# Designing a minibinder against RuvC

The target is the crossover junction endodeoxyribonuclease RuvC from Chloroflexota, an enzyme that cuts Holliday junctions in DNA.

Target sequence: MRAGGELPEPRSASLPLRVLGIDPGLAVTGYAIVDERGQGGTLVTSGTVKSTTKMARADRLGRIFDATRALIEEFAPHEVAIEQQYVGDNVRSAMVVGEARAAAMVAASISGLPVFEFAPRSVKESVTGWGAAPKQQVAQMVLVALGLTDVSGPLDVTDAAAIALARIADARIEIAMARR

Starting binder, 66 residues: EDEDEDEESAEEFEDAVVDMAMEVAKEAIKQGKSEDEILEELRALVQALGFPPLFRYLKEIVKMVQ

The two are predicted to dock like this:
Amino acid sequence: MRAGGELPEPRSASLPLRVLGIDPGLAVTGYAIVDERGQGGTLVTSGTVKSTTKMARADRLGRIFDATRALIEEFAPHEVAIEQQYVGDNVRSAMVVGEARAAAMVAASISGLPVFEFAPRSVKESVTGWGAAPKQQVAQMVLVALGLTDVSGPLDVTDAAAIALARIADARIEIAMARR
Amino acid sequence: EDEDEDEESAEEFEDAVVDMAMEVAKEAIKQGKSEDEILEELRALVQALGFPPLFRYLKEIVKMVQ
């Protein structure tokens, strides 16, 4: 039986900021955990959470929730960064992505972590300087920021890392501006 | 191995870029430029410095110096 009442350890000021980035999707949710390092980061782990239409929707959302909570428990990130759903011409598609996003957000909230949200354009602009950058260009800049040259994977992984890197950059800029 | 040096260098660069953006904004305000004109100058500065994450903070910088 685990002892009750144990409080989470506060983040040490000397430790690098660790961010869990999430690119939500019902069929595929991408994740990446990145440690702050200079103007870039160190990739701690990455992967995807997958499900199919053969599963009931509630079970698919539960899978995202469980995976997010497991990542938080194992890797102890300080923050969660999640991409916002894009509401374009297809409201139903946006709502489904929103449900996947909510599952991850609830897992983060229950775990006591702050959640930061990013519009897709903001992530692209942070990483590449161009809010409409092609996904391949975003992926290339993510590899540079992480000091990687030989990692080949689905764009969902690099998208999740981009989200984490965008939050790390925001945190550093916020500190620099606060010193003013 | 160079973690301390990388962190110190990144902080100095970030501080310098924020300071420079604030000075450009202050000068443009002094010259009577509109917010759109100020933001265009700041975007050009950030592009030249190669520090894209700052693009998201340009309006906040203008607010800070007003």
């Amino acid at each position: 039986m685990r002892a009750g009442g144990e409080l989470p350890e506060p983040r040490s000021a000397s430790l690098p900021l660790r961010v869990l980035g999430i690119d939500p999707g019902l069929a595929v949710t991408g994740y990446a955990i990145v440690d702050e390092r200079g103007q870039g980061g160190t990739l701690v782990t990455s992967g995807t959470v997958k499900s199919t239409t053969k599963m009931a929707r509630a079970d698919r959302l539960g899978r995202i929730f469980d995976a997010t909570r497991a990542l938080i428990e194992e890797f102890a990130p300080h923050e969660v960064a999640i991409e916002q759903q894009y509401v374009g011409d297809n409201v139903r598609s946006a709502m489904v992505v929103g449900e996947a996003r909510a599952a991850a957000m609830v897992a983060a909230s229950i775990s006591g972590l702050p959640v930061f949200e990013f519009a897709p354009r903001s992530v692209k602009e942070s990483v590449t300087g161009w809010g409409a950058a092609p996904k391949q260009q975003v992926a290339q800049m993510v590899l540079v920021a992480l000091g990687l040259t030989d990692v080949s994977g689905p764009l969902d992984v690099t998208d999740a890392a981009a989200i984490a890197l965008a939050r790390i950059a925001d945190a550093r800029i916020e500190i620099a501006m606060a010193r003013r | 191995e160079d973690e301390d040096e990388d962190e110190e260098s990144a902080e100095e660069f970030e501080d310098a870029v924020v300071d420079m953006a604030m000075e450009v904004a202050k000068e443009a305000i002094k010259q009577g430029k509109s917010e759109d004109e100020i933001l265009e100058e700041l975007r050009a500065l950030v592009q030249a410095l190669g520090f894209p994450p700052l693009f998201r903070y340009l309006k906040e910088i203008v607010k800070m110096v007003q």

The site includes the target's helical stretch from A169 to R179, the adjoining R180, a patch from F118 to G129, and E36 to Q39. All structures and binding outcomes here are computational estimates, and none has been measured. Each mutant is made from and compared with the parent sequence, the best design up to that point. Mutations always refer to the binder.

## E7N and F55M

Is this mutant a predicted improvement over the parent sequence? Yes, and it becomes the new parent. In the binder's first helix, E7 pairs with target R172 but lies near the acidic E36. Neutral N7 avoids that repulsion and hydrogen-bonds to the backbone of target G38. In the third helix, M55 keeps phenylalanine's contact with target E125 but not G129. Either mutation could account for the gain.

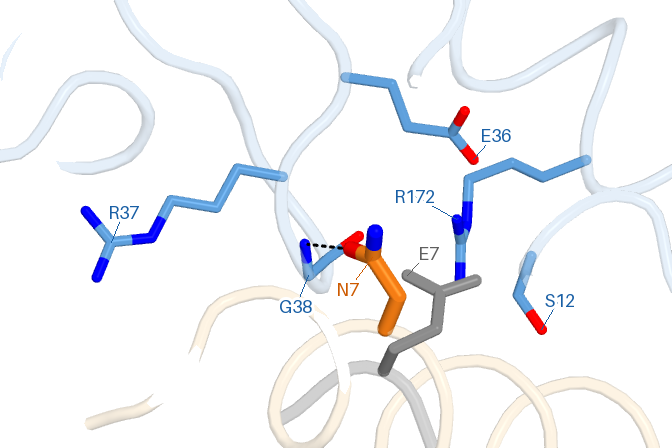
E7N near target E36, G38 and R172, with the old side chain gray, the new one orange and target residues blue. Only one of the repeated predictions is pictured each time, with dashes for its possible hydrogen bonds; the text goes by what most predictions agree on, which may be fewer bonds.

## E14T and E60P

Is predicted binding lower or higher after these mutations? Higher, so both are carried forward. T14 gives up a salt bridge to target R172 but rests against both R172 and I173, whose hydrocarbon surface may suit threonine's methyl group. P60, in the third helix, largely loses glutamate's contact with target M177.

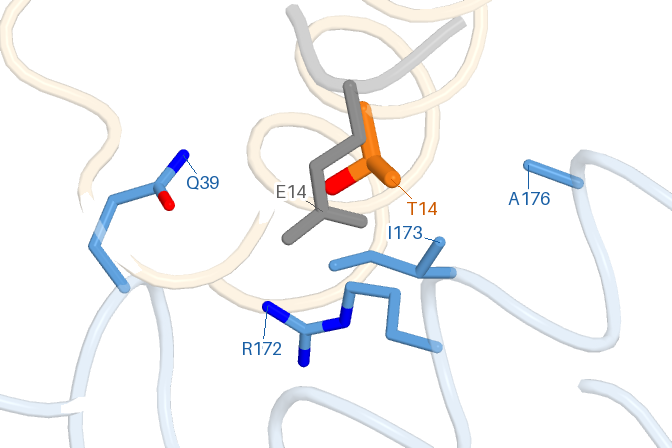
E14T beside target R172, I173 and A176.

## D6E and F51Y

Do these mutations make the binder stick better in the model? No, binding stays roughly where it was, and the parent stays. E6 preserves the salt bridge to target R37, while Y51, in a binder loop, preserves the aromatic contact with target I173.

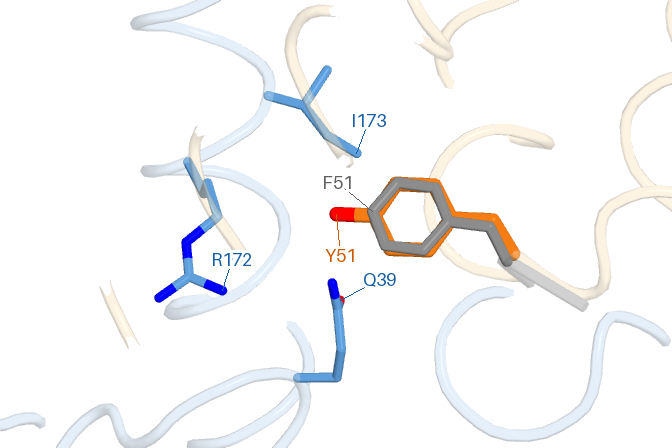
F51Y beside target Q39, R172 and I173.

## E3P and F51W

Does this pair reduce predicted affinity? No, it leaves affinity about as is, and neither mutation is kept. P3 still leans on target R37, and W51 on I173. Binder L54 loses its contact with I173 while P52 gains one with target V127, so the larger ring may simply redistribute the packing.

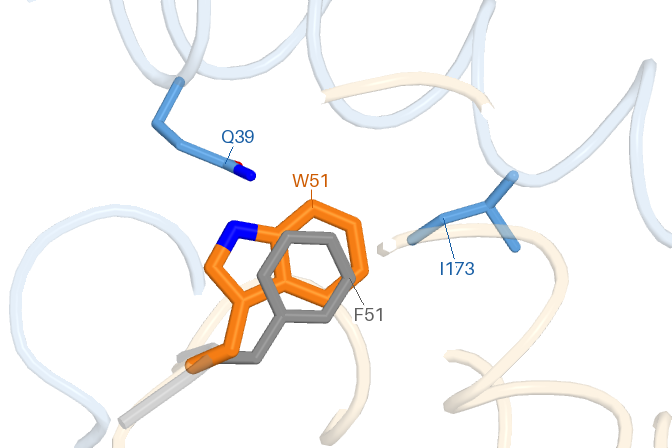
W51 replacing F51 near target Q39 and I173.

## E3D and V18T

Is this mutant expected to improve on the parent sequence? No, it is a step backward. The shorter D3 only grazes target R37, and binder D6 loses its salt bridge there. T18 still meets target A176, but brings a hydroxyl to a nonpolar contact. Either change could be costly.

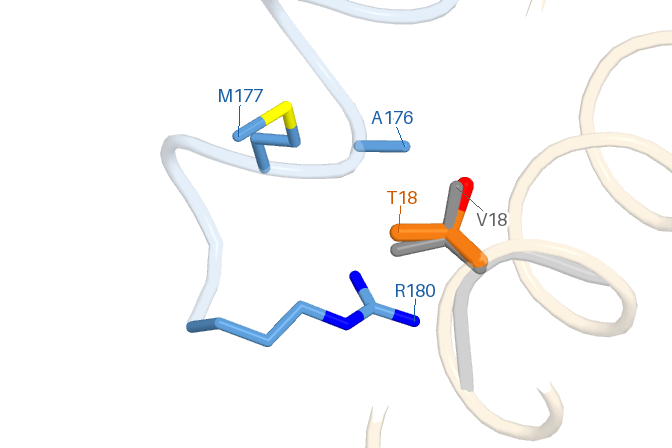
V18T near target A176, M177 and R180.

## M20K and M22L

Is computed binding lower or higher with this pair? Higher, and the mutant becomes the parent sequence. Position 20 has no lasting target contact before or after. L22 lies against target R180, as methionine did, and binder V18 gains contact with target M177. Leucine may settle this part of the first helix, though its effect cannot be separated from lysine's.

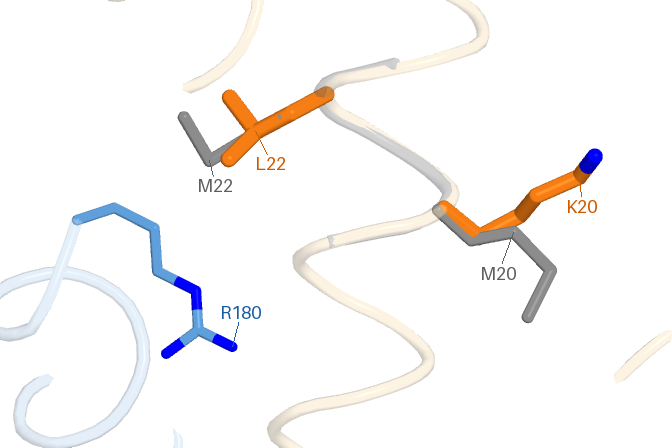
M22L and M20K, shown with target R180.

## D15K and F51N

Does the binder hold the target better with these mutations? No, predicted binding is far worse. D15 forms salt bridges with target R179 and R180 and hydrogen-bonds to R180. K15 loses these and merely brushes A176, bringing positive charge to a basic patch. Small, polar N51 also nearly loses target I173, so both mutations plausibly contribute.

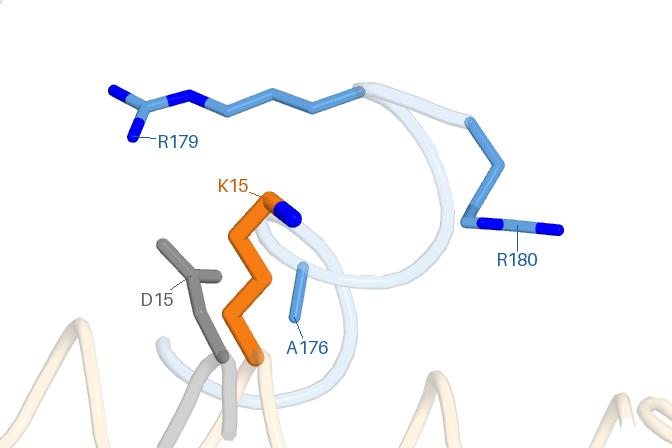
D15K near target A176, R179 and R180.

## L22M and R56F

Do these mutations reduce modelled affinity? Yes, sharply, and the mutant cannot be placed reliably on the target. In the parent, R56 lies along target F118, S122 and E125 and forms a salt bridge with D170, which phenylalanine cannot do. Earlier designs accommodate M22 beside target R180, making R56F the likelier cause.

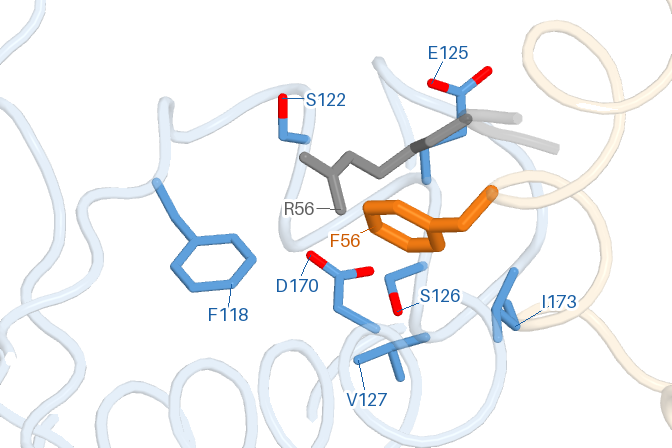
R56F laid onto the parent's pose, near target F118, S122, E125 and D170.

## D19H and F51N

Is this mutant a predicted advance on the parent sequence? No, it is a setback. H19 touches target R180 but lacks aspartate's salt bridge, and N51 has no persistent target contact. Both mutants carrying N51 fare poorly, which fits a need for a ring against target I173, but each also loses an acid.

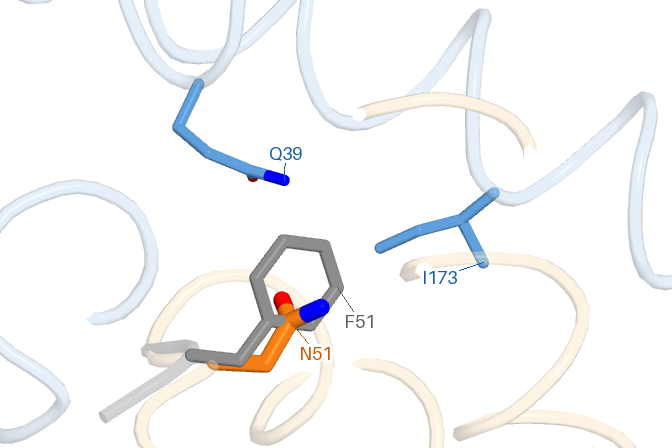
F51N near target Q39 and I173.

## D6H and Y57M

Is binding expected to be lower or higher after this pair? Lower. H6 trades the salt bridge with target R37 for a hydrogen bond and packing. M57 still reaches target D170, I173 and M177, but lacks tyrosine's ring and its hydrogen bond to D170. The cost could come from either position.

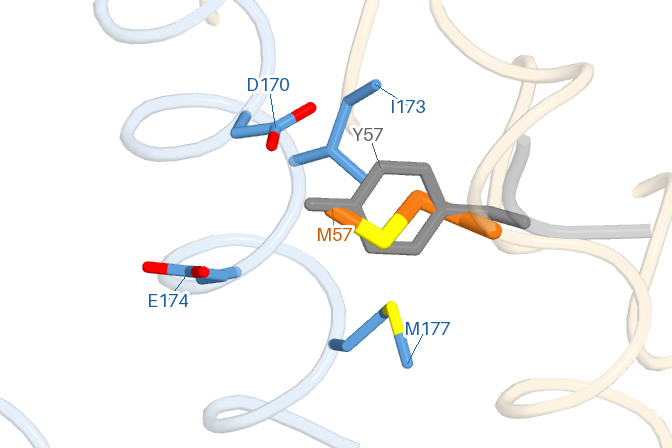
Y57M among target D170, I173, E174 and M177.

## K26R and V62I

Do these mutations help the binder stick? No, predicted binding hardly moves, and the parent stays. Both are conservative swaps at positions without sustained target contact. Binder E11 gains a salt bridge to target R179, with no evident benefit.

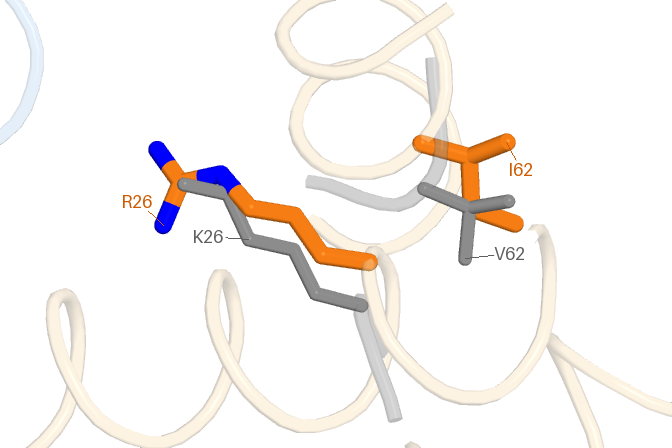
K26R and V62I, with no target residue close enough to be drawn.

## D6R and N7K

Does this pair weaken computed affinity? Yes, it does. R6 puts a positive charge beside target R37, where aspartate formed a salt bridge. K7 pairs with target E36, but loses the hydrogen bond to G38 and approaches target R11 and R172. Repulsion from these arginines probably outweighs the new pairing.

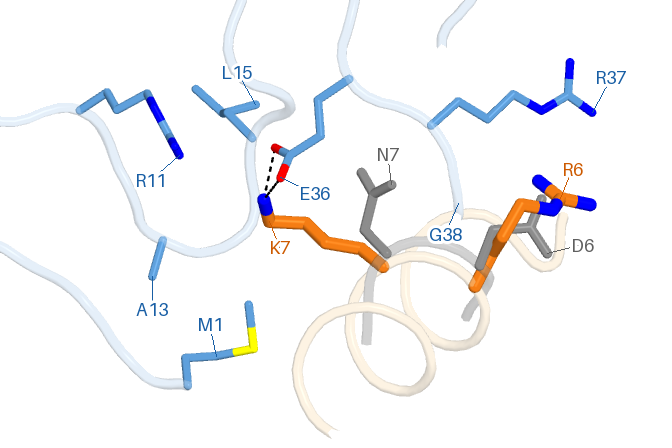
N7K and D6R near target R11, E36, R37 and G38.

## F13Y and P52E

Is this mutant predicted to outdo the parent sequence? No, it falls behind. Either ring at position 13 only skims target Q39. E52 retains proline's contact with target T128 and adds G129, so lost contacts do not explain the decline. Proline's rigidity may help shape the start of the binder's third helix.

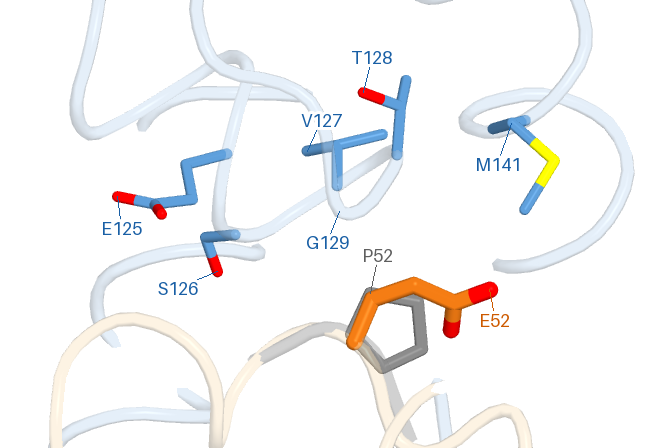
P52E near target E125, T128 and G129.

## T14V and Y57F

Is modelled binding lower or higher with these mutations? Neither; it is essentially the same, and the parent stays. V14, similar in shape to threonine, keeps the contacts with target R172 and I173. F57 loses the hydrogen bond to target D170, yet still covers D170, I173 and M177 and adds E174. The hydroxyls appear dispensable.

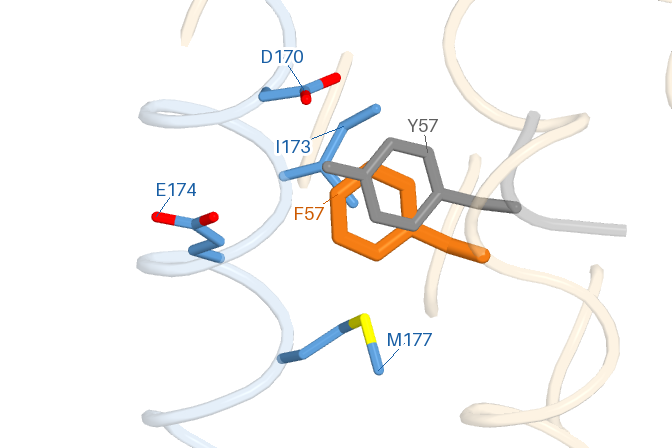
Y57F among target D170, I173, E174 and M177.

## P53M and M64G

Does this pair give the binder a better grip? No, binding is predicted to be much worse. M53 contacts target S126 and I173 instead of A169, while binder P52, M55 and R56 each lose a contact, suggesting a shifted third helix. G64 gives up methionine's contacts with target M177 and R180, and glycine may also loosen the helix end.

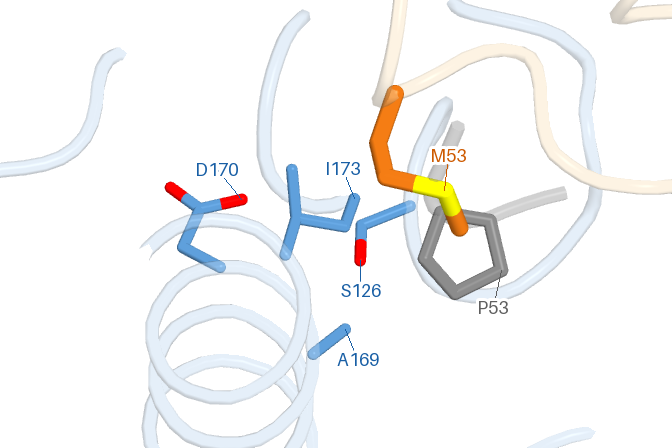
P53M near target S126, A169, D170 and I173.

## F13Y and Y57F

Do these mutations lower expected affinity? No, they leave it about unchanged, and neither is kept. Y13 remains marginal at target Q39, and F57 again keeps the packing without the hydrogen bond to D170. Tolerance of Y13 here points to P52E as the likelier liability in their shared mutant.

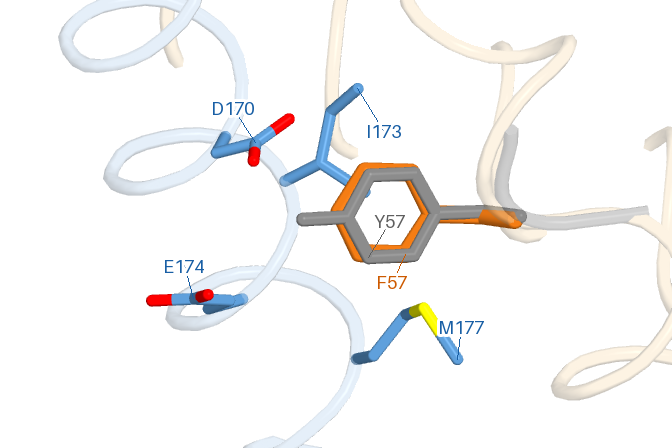
F57 replacing Y57 beside target D170, I173 and M177.

## The resulting design

The best design overall carries E7N, E14T, M20K, M22L, F55M and E60P. It is predicted to bind far better than the starting binder, with a confidently modelled interface.

Final sequence: EDEDEDNESAEEFTDAVVDKALEVAKEAIKQGKSEDEILEELRALVQALGFPPLMRYLKPIVKMVQ

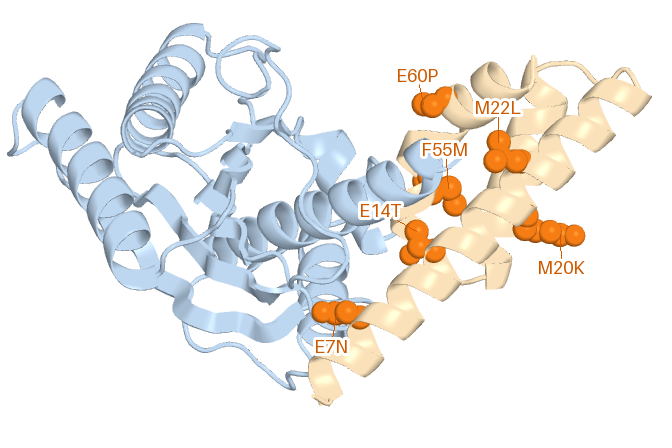
The final complex, with the target pale blue, the binder pale orange and side chains that differ from the start as orange spheres.

## What this target wants

Because the mutations come in pairs, individual preferences remain inferences. Along the binder's first helix, the predictions favor acids at position 6, facing target R37, and at 15 and 19, facing R179 and R180. Neutral asparagine suits position 7, between target charges of both signs. Threonine or valine fits at 14, with nonpolar V18 and L22 against the target stretch from A176 to R180.

In the binder's loop and third helix, the predictions favor an aromatic ring at 51 against target I173, prolines at 52 and 53, and arginine at 56 to pair with target D170. Tyrosine or phenylalanine at 57 covers target I173 and M177, while M55 meets target E125 and M64 meets M177 and R180.

The changes to avoid, on these predictions, are positive charges facing the target's arginines, loss of R56, replacement of those prolines, and small or polar side chains in place of F51, V18 or M64.